The site on peptide methionine sulfoxide reductase MsrA posed a mixed chemical problem. Its helices offered greasy and aromatic side chains flanked by charges, while its loops exposed backbone groups in need of hydrogen-bond partners. A 65-residue minibinder had to suit both at once. All structures and binding outcomes here were computed predictions, and none was measured.

Target: MIIGGIIFTDVTMELFEKLRNEGYEVTTFAAGSFWIAEAIFRRVQGVVATAVGYMGGELEYPTYEEVSVGDTGHVEVVQIVYDPKVVPYGKLLELFWELHNPTAPDEKGEKVPGQYGSVIFYHNEDQKSLAILSKKEIESSGKFRKDIITEIRPATRFFRAKEYHQQYFEKTASGGHIIK

Starting binder: MEPTYEEYKERLSPEELREWLVNYADKPLSQNNTPKGIIMAFMLYYGIEKERAEDLVEEALKRRQ

The predicted pose of the binder on its target:
């Protein structure tokens, strides 16, 4: 994660406090492939930074290949720094539900690898409360016919994916290594 | 270095570009992403009009059946 030219490999309680003191919040979503999730969240007004990586498993410093095997417990995540005065967390949650399928796998045995799972990683009690409420609201809305299996978990250590995964759609759209 | 979308747009015929885009959509569909998210990415990053992006993703879905 890059904020003001500083590269963050971990998001610690110290960093969260600094960001909150500057008026920003941080949250982390697993919503399918992190390429698509980052691409969409980066375009939301009020989102000031994103990074993609892995969270939720025990293996430290996992590679993409290791996570792809599916036995690490890690999921692909986008980590989002946002200004809550411009975009409230509830708005980010609305978008979260639109970008992936948060229901159980199909009966036909089509498997979604665990790395593309549905998880809301909260960074504070307000996010936890709003995530729980949002999940109940989506469950009662009729938008999804199957049970919502999204986990709501405390954020753990964020393992930043290699640079070529970061801002993938921007880099592949127009040759982003050349700036006018 | 992989070619960018703009480089493919210059190199490929309309038919070839369509095929590339349909195949490109297949991967995120297999990775638990919704058609809506992919359509939004095509519109926001590739400048593809909504109706065309919908058609491309619908074709990718048909091929997965």
């Amino acid at each position: 994660m890059i904020i003001g030219g500083i590269i963050f490999t971990d998001v610690t309680m110290e960093l969260f406090e600094k960001l909150r003191n500057e008026g920003y919040e941080v949250t982390t979503f697993a919503a399918g492939s992190f390429w698509i999730a980052e691409a969409i969240f980066r375009r939301v007004q009020g989102v000031v930074a994103t990074a993609v990586g892995y969270m939720g498993g025990e293996l430290e410093y996992p590679t993409y290949e290791e996570v792809s095997v599916g036995d690490t417990g890690h999921v692909e995540v986008v980590q989002i720094v946002y200004d809550p005065k411009v975009v409230p967390y509830g708005k980010l949650l609305e978008l979260f539900w639109e970008l992936h399928n948060p229901t159980a796998p199909d009966e036909k045995g089509e498997k979604v690898p665990g790395q593309y799972g549905s998880v809301i990683f909260y960074h504070n009690e307000d996010q936890k409360s709003l995530a729980i409420l949002s999940k109940k609201e989506i469950e009662s809305s009729g938008k999804f016919r199957k049970d919502i299996i999204t986990e709501i978990r405390p954020a753990t250590r964020f393992f930043r994916a290699k640079e070529y995964h970061q801002q993938y759609f921007e880099k592949t759209a127009s040759g982003g290594h050349i700036i006018k | 270095m992989e070619p960018t979308y703009e480089e493919y747009k210059e190199r490929l015929s309309p038919e070839e570009l369509r095929e590339w885009l349909v195949n490109y959509a297949d991967k995120p569909l297999s990775q638990n992403n919704t058609p809506k998210g992919i359509i939004m990415a095509f519109m926001l990053y590739y400048g593809i009009e909504k109706e065309r992006a919908e058609d491309l993703v619908e074709e990718a879905l048909k091929r997965r059946q």

## Variant 1

P28->W + G37->M + A41->S ranked about level with the starting design, which was kept. In the binder's second helix, W28 added the target's F169 to proline's contact with I36. In the third helix, M37 packed against the target's I40, L95, E98 and L99, where glycine had made only glancing contact, and S41 stayed on F169. Some loop hydrogen bonds disappeared, perhaps offsetting the extra packing.

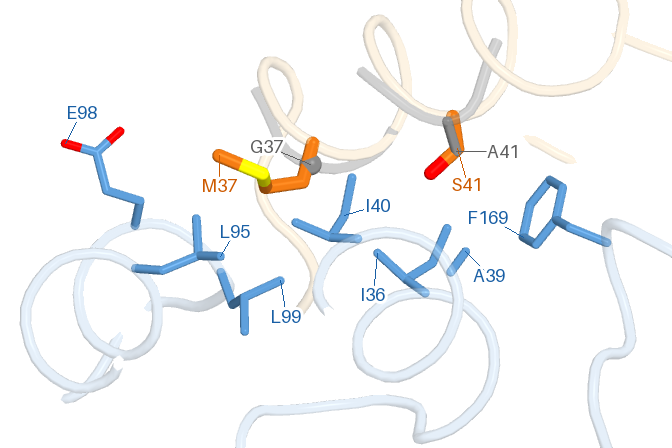
G37->M and A41->S near target I40, L99 and F169, with old side chains gray, new ones orange and target residues blue. Here and below, any dashes link polar atoms that lie close in one sampled model; the text goes by what most predictions agree on, which may be fewer bonds.

## Variant 2

T4->H + Q31->S + T34->H ranked far lower than the start. Near the binder's N-terminus, H4 gave up the target's S174 but hydrogen-bonded to the G175 backbone. Binder S31 lost glutamine's side-chain bond to target S33. In the loop between the binder's second and third helices, H34 lacked threonine's side-chain bonds to the backbone of target E98 and L99, a plausible cost of removing that hydroxyl.

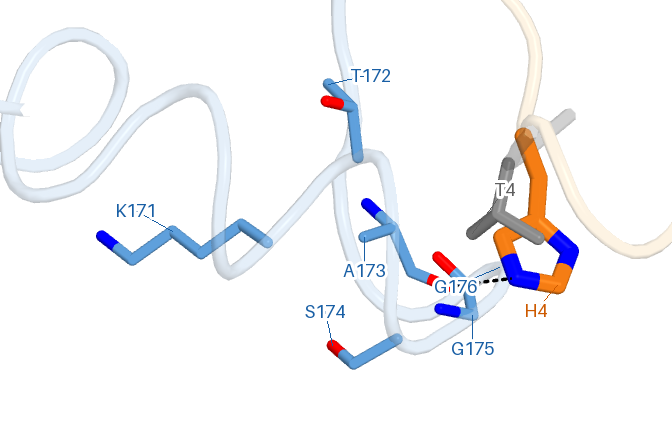
T4->H beside target T172, S174 and G175.

## Variant 3

With A41->V + L44->M, the design ranked higher and became the best design so far. Alanine had touched only the target's F169, whereas the branched valine also reached I36 and I40, probably filling the hydrophobic patch better. One turn along the helix, M44 still lay against target R43, though without leucine's backbone hydrogen bond.

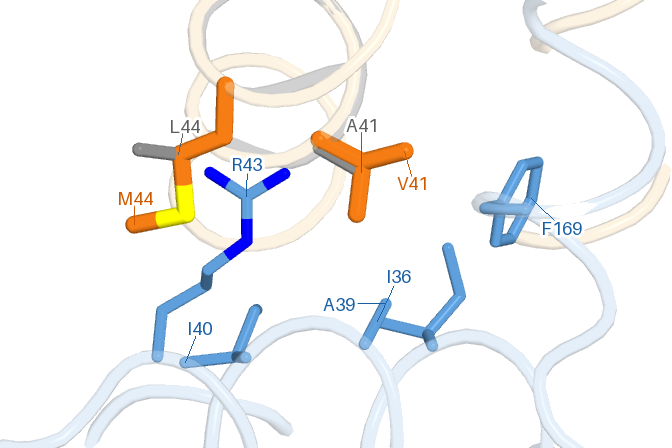
A41->V and L44->M with target I36, I40, R43 and F169.

## Variant 4

W20->A + K27->P + M40->R ranked lower than variant 3. Binder R40 kept methionine's contact with target I40 and added a salt bridge to E98, but the binder's Y24 and Y46 both left target F169. Positions 20 and 27 had no lasting target contact before or after, although removing a tryptophan and introducing a proline may have unsettled their helix.

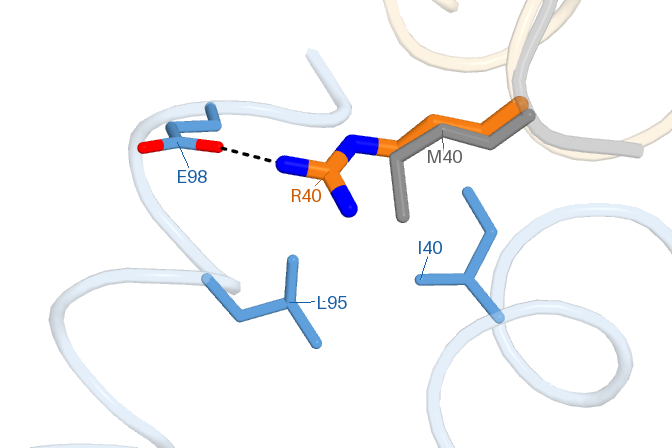
M40->R near target I40, L95 and E98.

## Variant 5

W20->H + T34->S + M44->L also ranked lower. Binder H20 stayed clear of the target, S34 preserved threonine's contacts, and L44 restored the backbone bond to target R43. The binder's N33 lost its bond to the target's L99 backbone, but these small shifts offered no clear explanation.

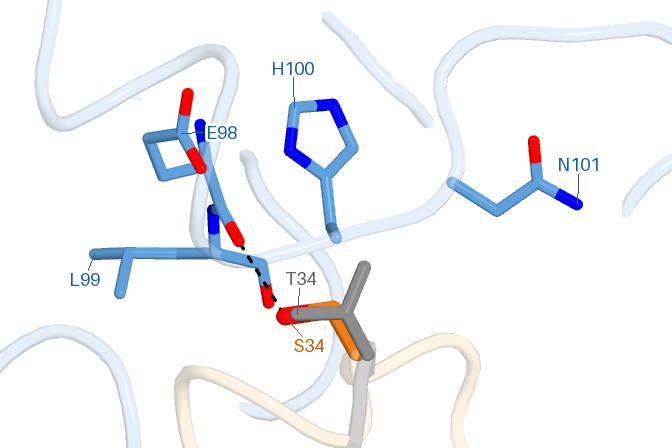
T34->S beside target E98, L99 and H100.

## Variant 6

E2->N + T34->Y + V41->R ranked far lower, and no reliable bound arrangement emerged. Binder E2 had made no persistent contact. The other substitutions put a large ring where threonine had bonded to the target's backbone, and a charge where valine had met I36, I40 and F169. Either could have been disruptive.

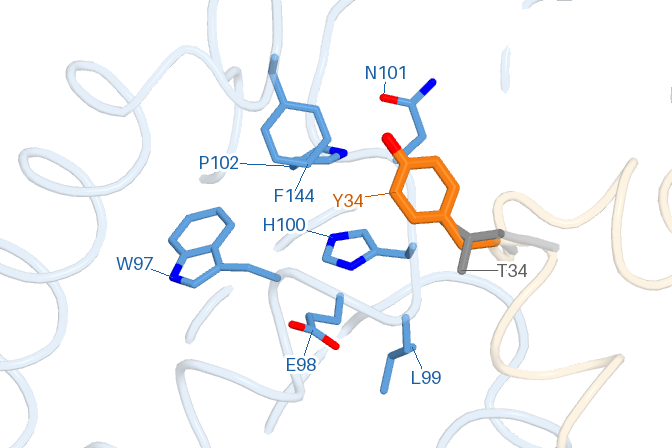
T34->Y with target E98, L99, H100 and N101.

## Variant 7

T4->S + Y5->F + N33->H left the design ranking far lower than variant 3. Binder S4 only grazed target T172, losing threonine's packing along that stretch, while F5 kept the backbone bond to T172. In the binder's loop, H33 pressed against the target's G32 and S33 as well as I36, but lost asparagine's bond to the A31 backbone. Either region might have accounted for the drop.

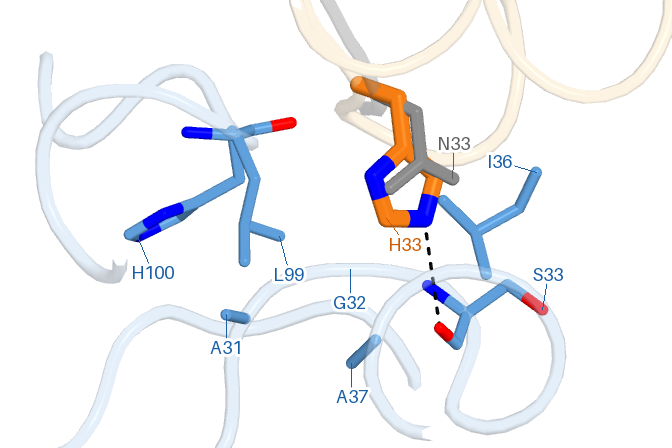
N33->H among target A31, G32, S33 and I36.

## Variant 8

N32->Y + T34->L + Y45->Q ranked far lower, with the binder's placement too uncertain to read new contacts. Binder N32 had bonded to the backbone of target N101 and Y116, and T34 to that of E98 and L99. Y45, on the third helix, had spanned the target's A39, R43, F169 and E170. Replacing them together probably removed too much support.

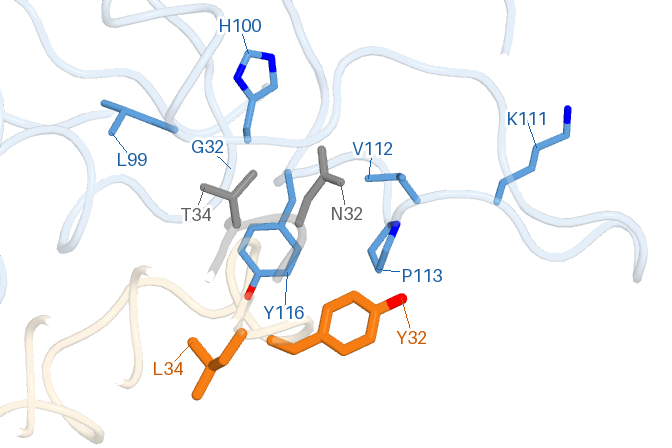
N32->Y and T34->L near target L99, H100, V112 and Y116, with the variant laid onto the earlier design's pose.

## Variant 9

Q31->R + T34->S + G37->A ranked higher, replacing variant 3 as the best design so far. Binder R31 retained glutamine's contacts with target S33 and Y116, and S34 kept the hydroxyl bonds while shedding its packing on L99. The new methyl of A37 rested on that same target leucine. Alanine also suits a helix better than glycine, though its contribution was not isolated.

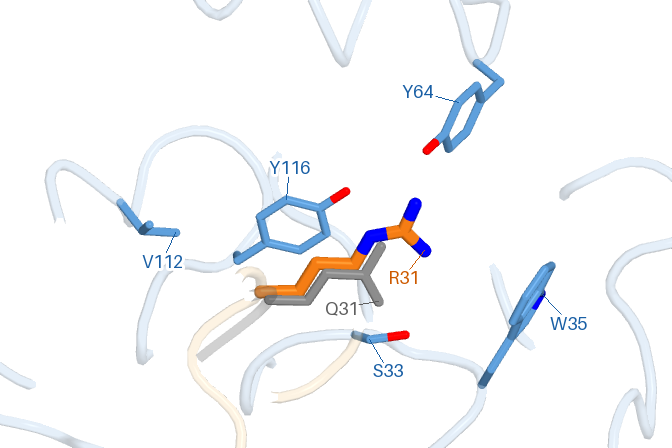
Q31->R near target S33, W35 and Y116.

## Variant 10

S34->V + M40->V + V41->W ranked far lower than variant 9 and yielded no trustworthy complex. The binder lost the hydroxyl that had bonded to target E98 and L99, and its side chain facing I40 became shorter. Tryptophan may also have been too bulky for valine's place among the target's I36, I40 and F169.

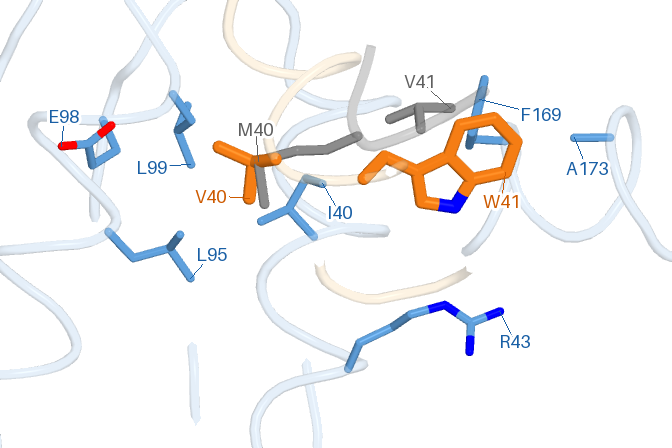
M40->V and V41->W near target I40, R43 and F169.

## Variant 11

The pair N33->H + S34->T ranked lower. Binder H33 again added packing on target S33 and lost the bond to the A31 backbone. T34 regained packing on target L99 but lost its side-chain bond to that residue's backbone. Since threonine had served in earlier leading designs, crowding by histidine seemed the likelier cause.

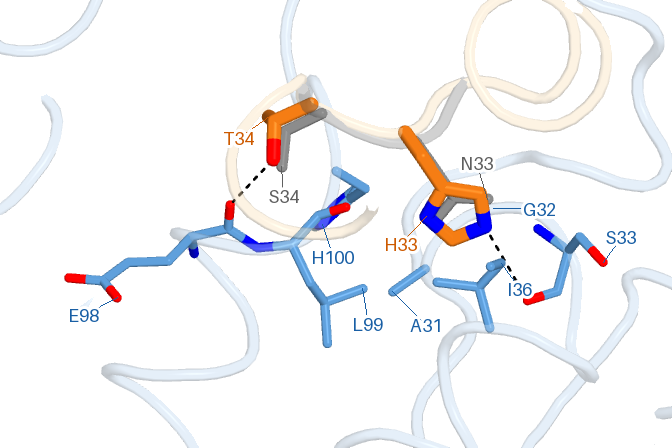
N33->H and S34->T beside target A31, S33, E98 and L99.

## Variant 12

Y24->M + L29->G + K36->M ranked far lower, and the binder settled in a different pose. In the second helix, M24 lost tyrosine's contact with target F169, while G29 brushed E110 and V112, where leucine had made no regular contact. In the third, M36 exchanged the salt bridge to target E98 for packing on I40, L95, E98 and L99. The changed pose made blame hard to assign.

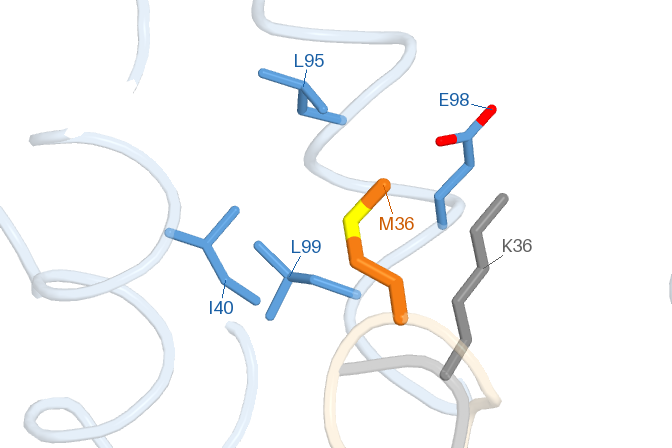
K36->M with target I40, L95, E98 and L99.

## Variant 13

S13->T + P28->F + N33->S ranked higher and was carried forward as the best design so far. Binder position 13 remained out of contact. Proline had touched only target I36, but F28 spread across the target's S33, W35, I36 and F169. The binder's S33 kept packing on I36 while giving up asparagine's hydrogen bonds. Broader aromatic packing may have outweighed that loss, although tryptophan at 28 had brought no net gain in variant 1.

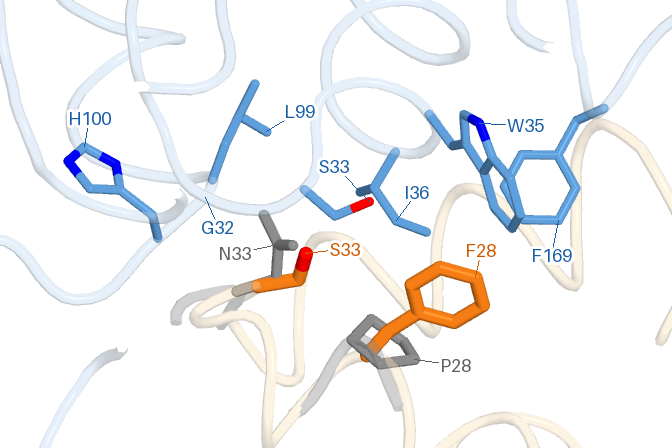
P28->F and N33->S among target S33, W35, I36 and F169.

## Variant 14

R31->S + K36->H + M44->Y left the ranking essentially unchanged, so variant 13 stayed. Binder S31 lost the hydrogen bond to target Y116 but kept its packing and its backbone bond to target S33. H36 scarcely reached target E98, ending the salt bridge, and Y44 held R43 but not I40. The lost contacts appeared dispensable in this combination.

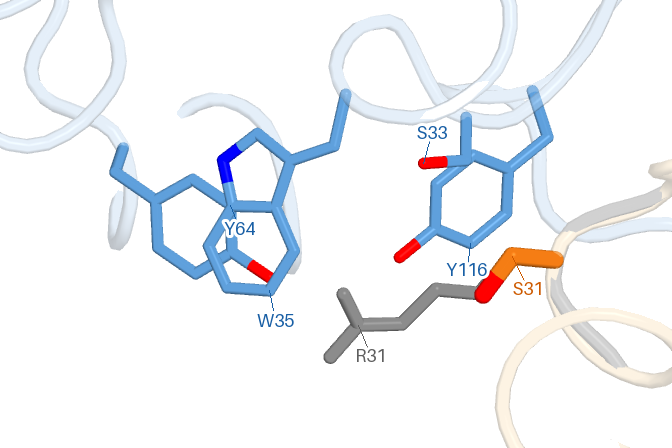
R31->S near target S33, W35 and Y116.

## Variant 15

Y24->V + R31->W + V41->R ranked far lower than variant 13. Binder V24 traded target F169 for I178, and W31 added W35 and I178 to arginine's contacts. R41 lost target I40 and bonded to the A173 backbone. The binder shifted and its N-terminal segment let go of target T172 and S174, suggesting that the new contacts came at the expense of the overall fit.

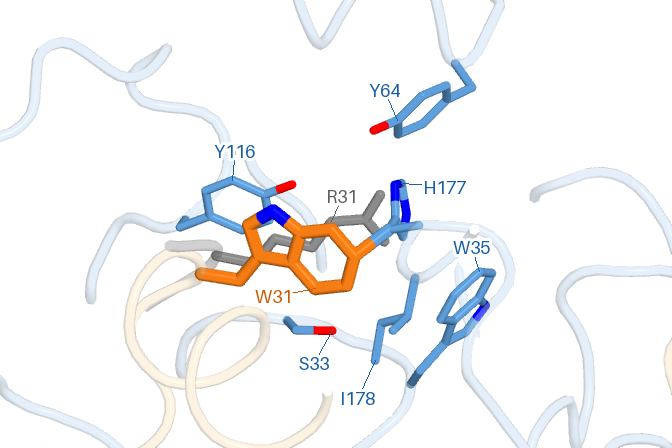
R31->W near target W35, Y116 and I178.

## What the target wants

Variant 13 was the best design overall, ranking far higher than the start in predicted binding, with a confidently modelled interface. It carried S13->T + P28->F + Q31->R + N33->S + T34->S + G37->A + A41->V + L44->M.

Final binder: MEPTYEEYKERLTPEELREWLVNYADKFLSRNSSPKAIIMVFMMYYGIEKERAEDLVEEALKRRQ

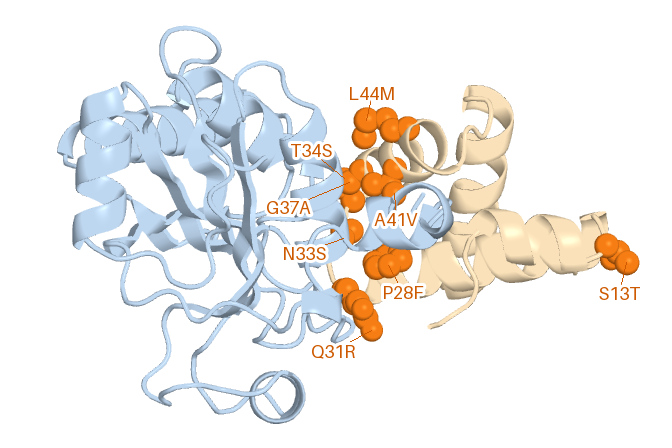
The final complex, with the target pale blue, the binder pale orange and side chains that differ from the start as orange spheres.

The predictions favored covering the target's I36, I40 and F169 with hydrophobic groups: aromatics at binder positions 24, 28, 45 and 46, a compact valine at 41, and methionines at 40 and 44. A small alanine at 37 met target L99, and the binder's T4 and Y5 held the stretch around target T172.

In the binder's loop, the favored residues were small and polar: asparagine at 32, serine at 33, and serine or threonine at 34 to bond with the backbone of target E98 and L99. Binder positions 31 and 36 appeared more forgiving.

Because substitutions always came in groups, the warnings remain inferences. The predictions argued against losing the hydroxyl at binder position 34, placing histidine at 33, putting arginine or tryptophan at 41, and replacing Y24 or W20.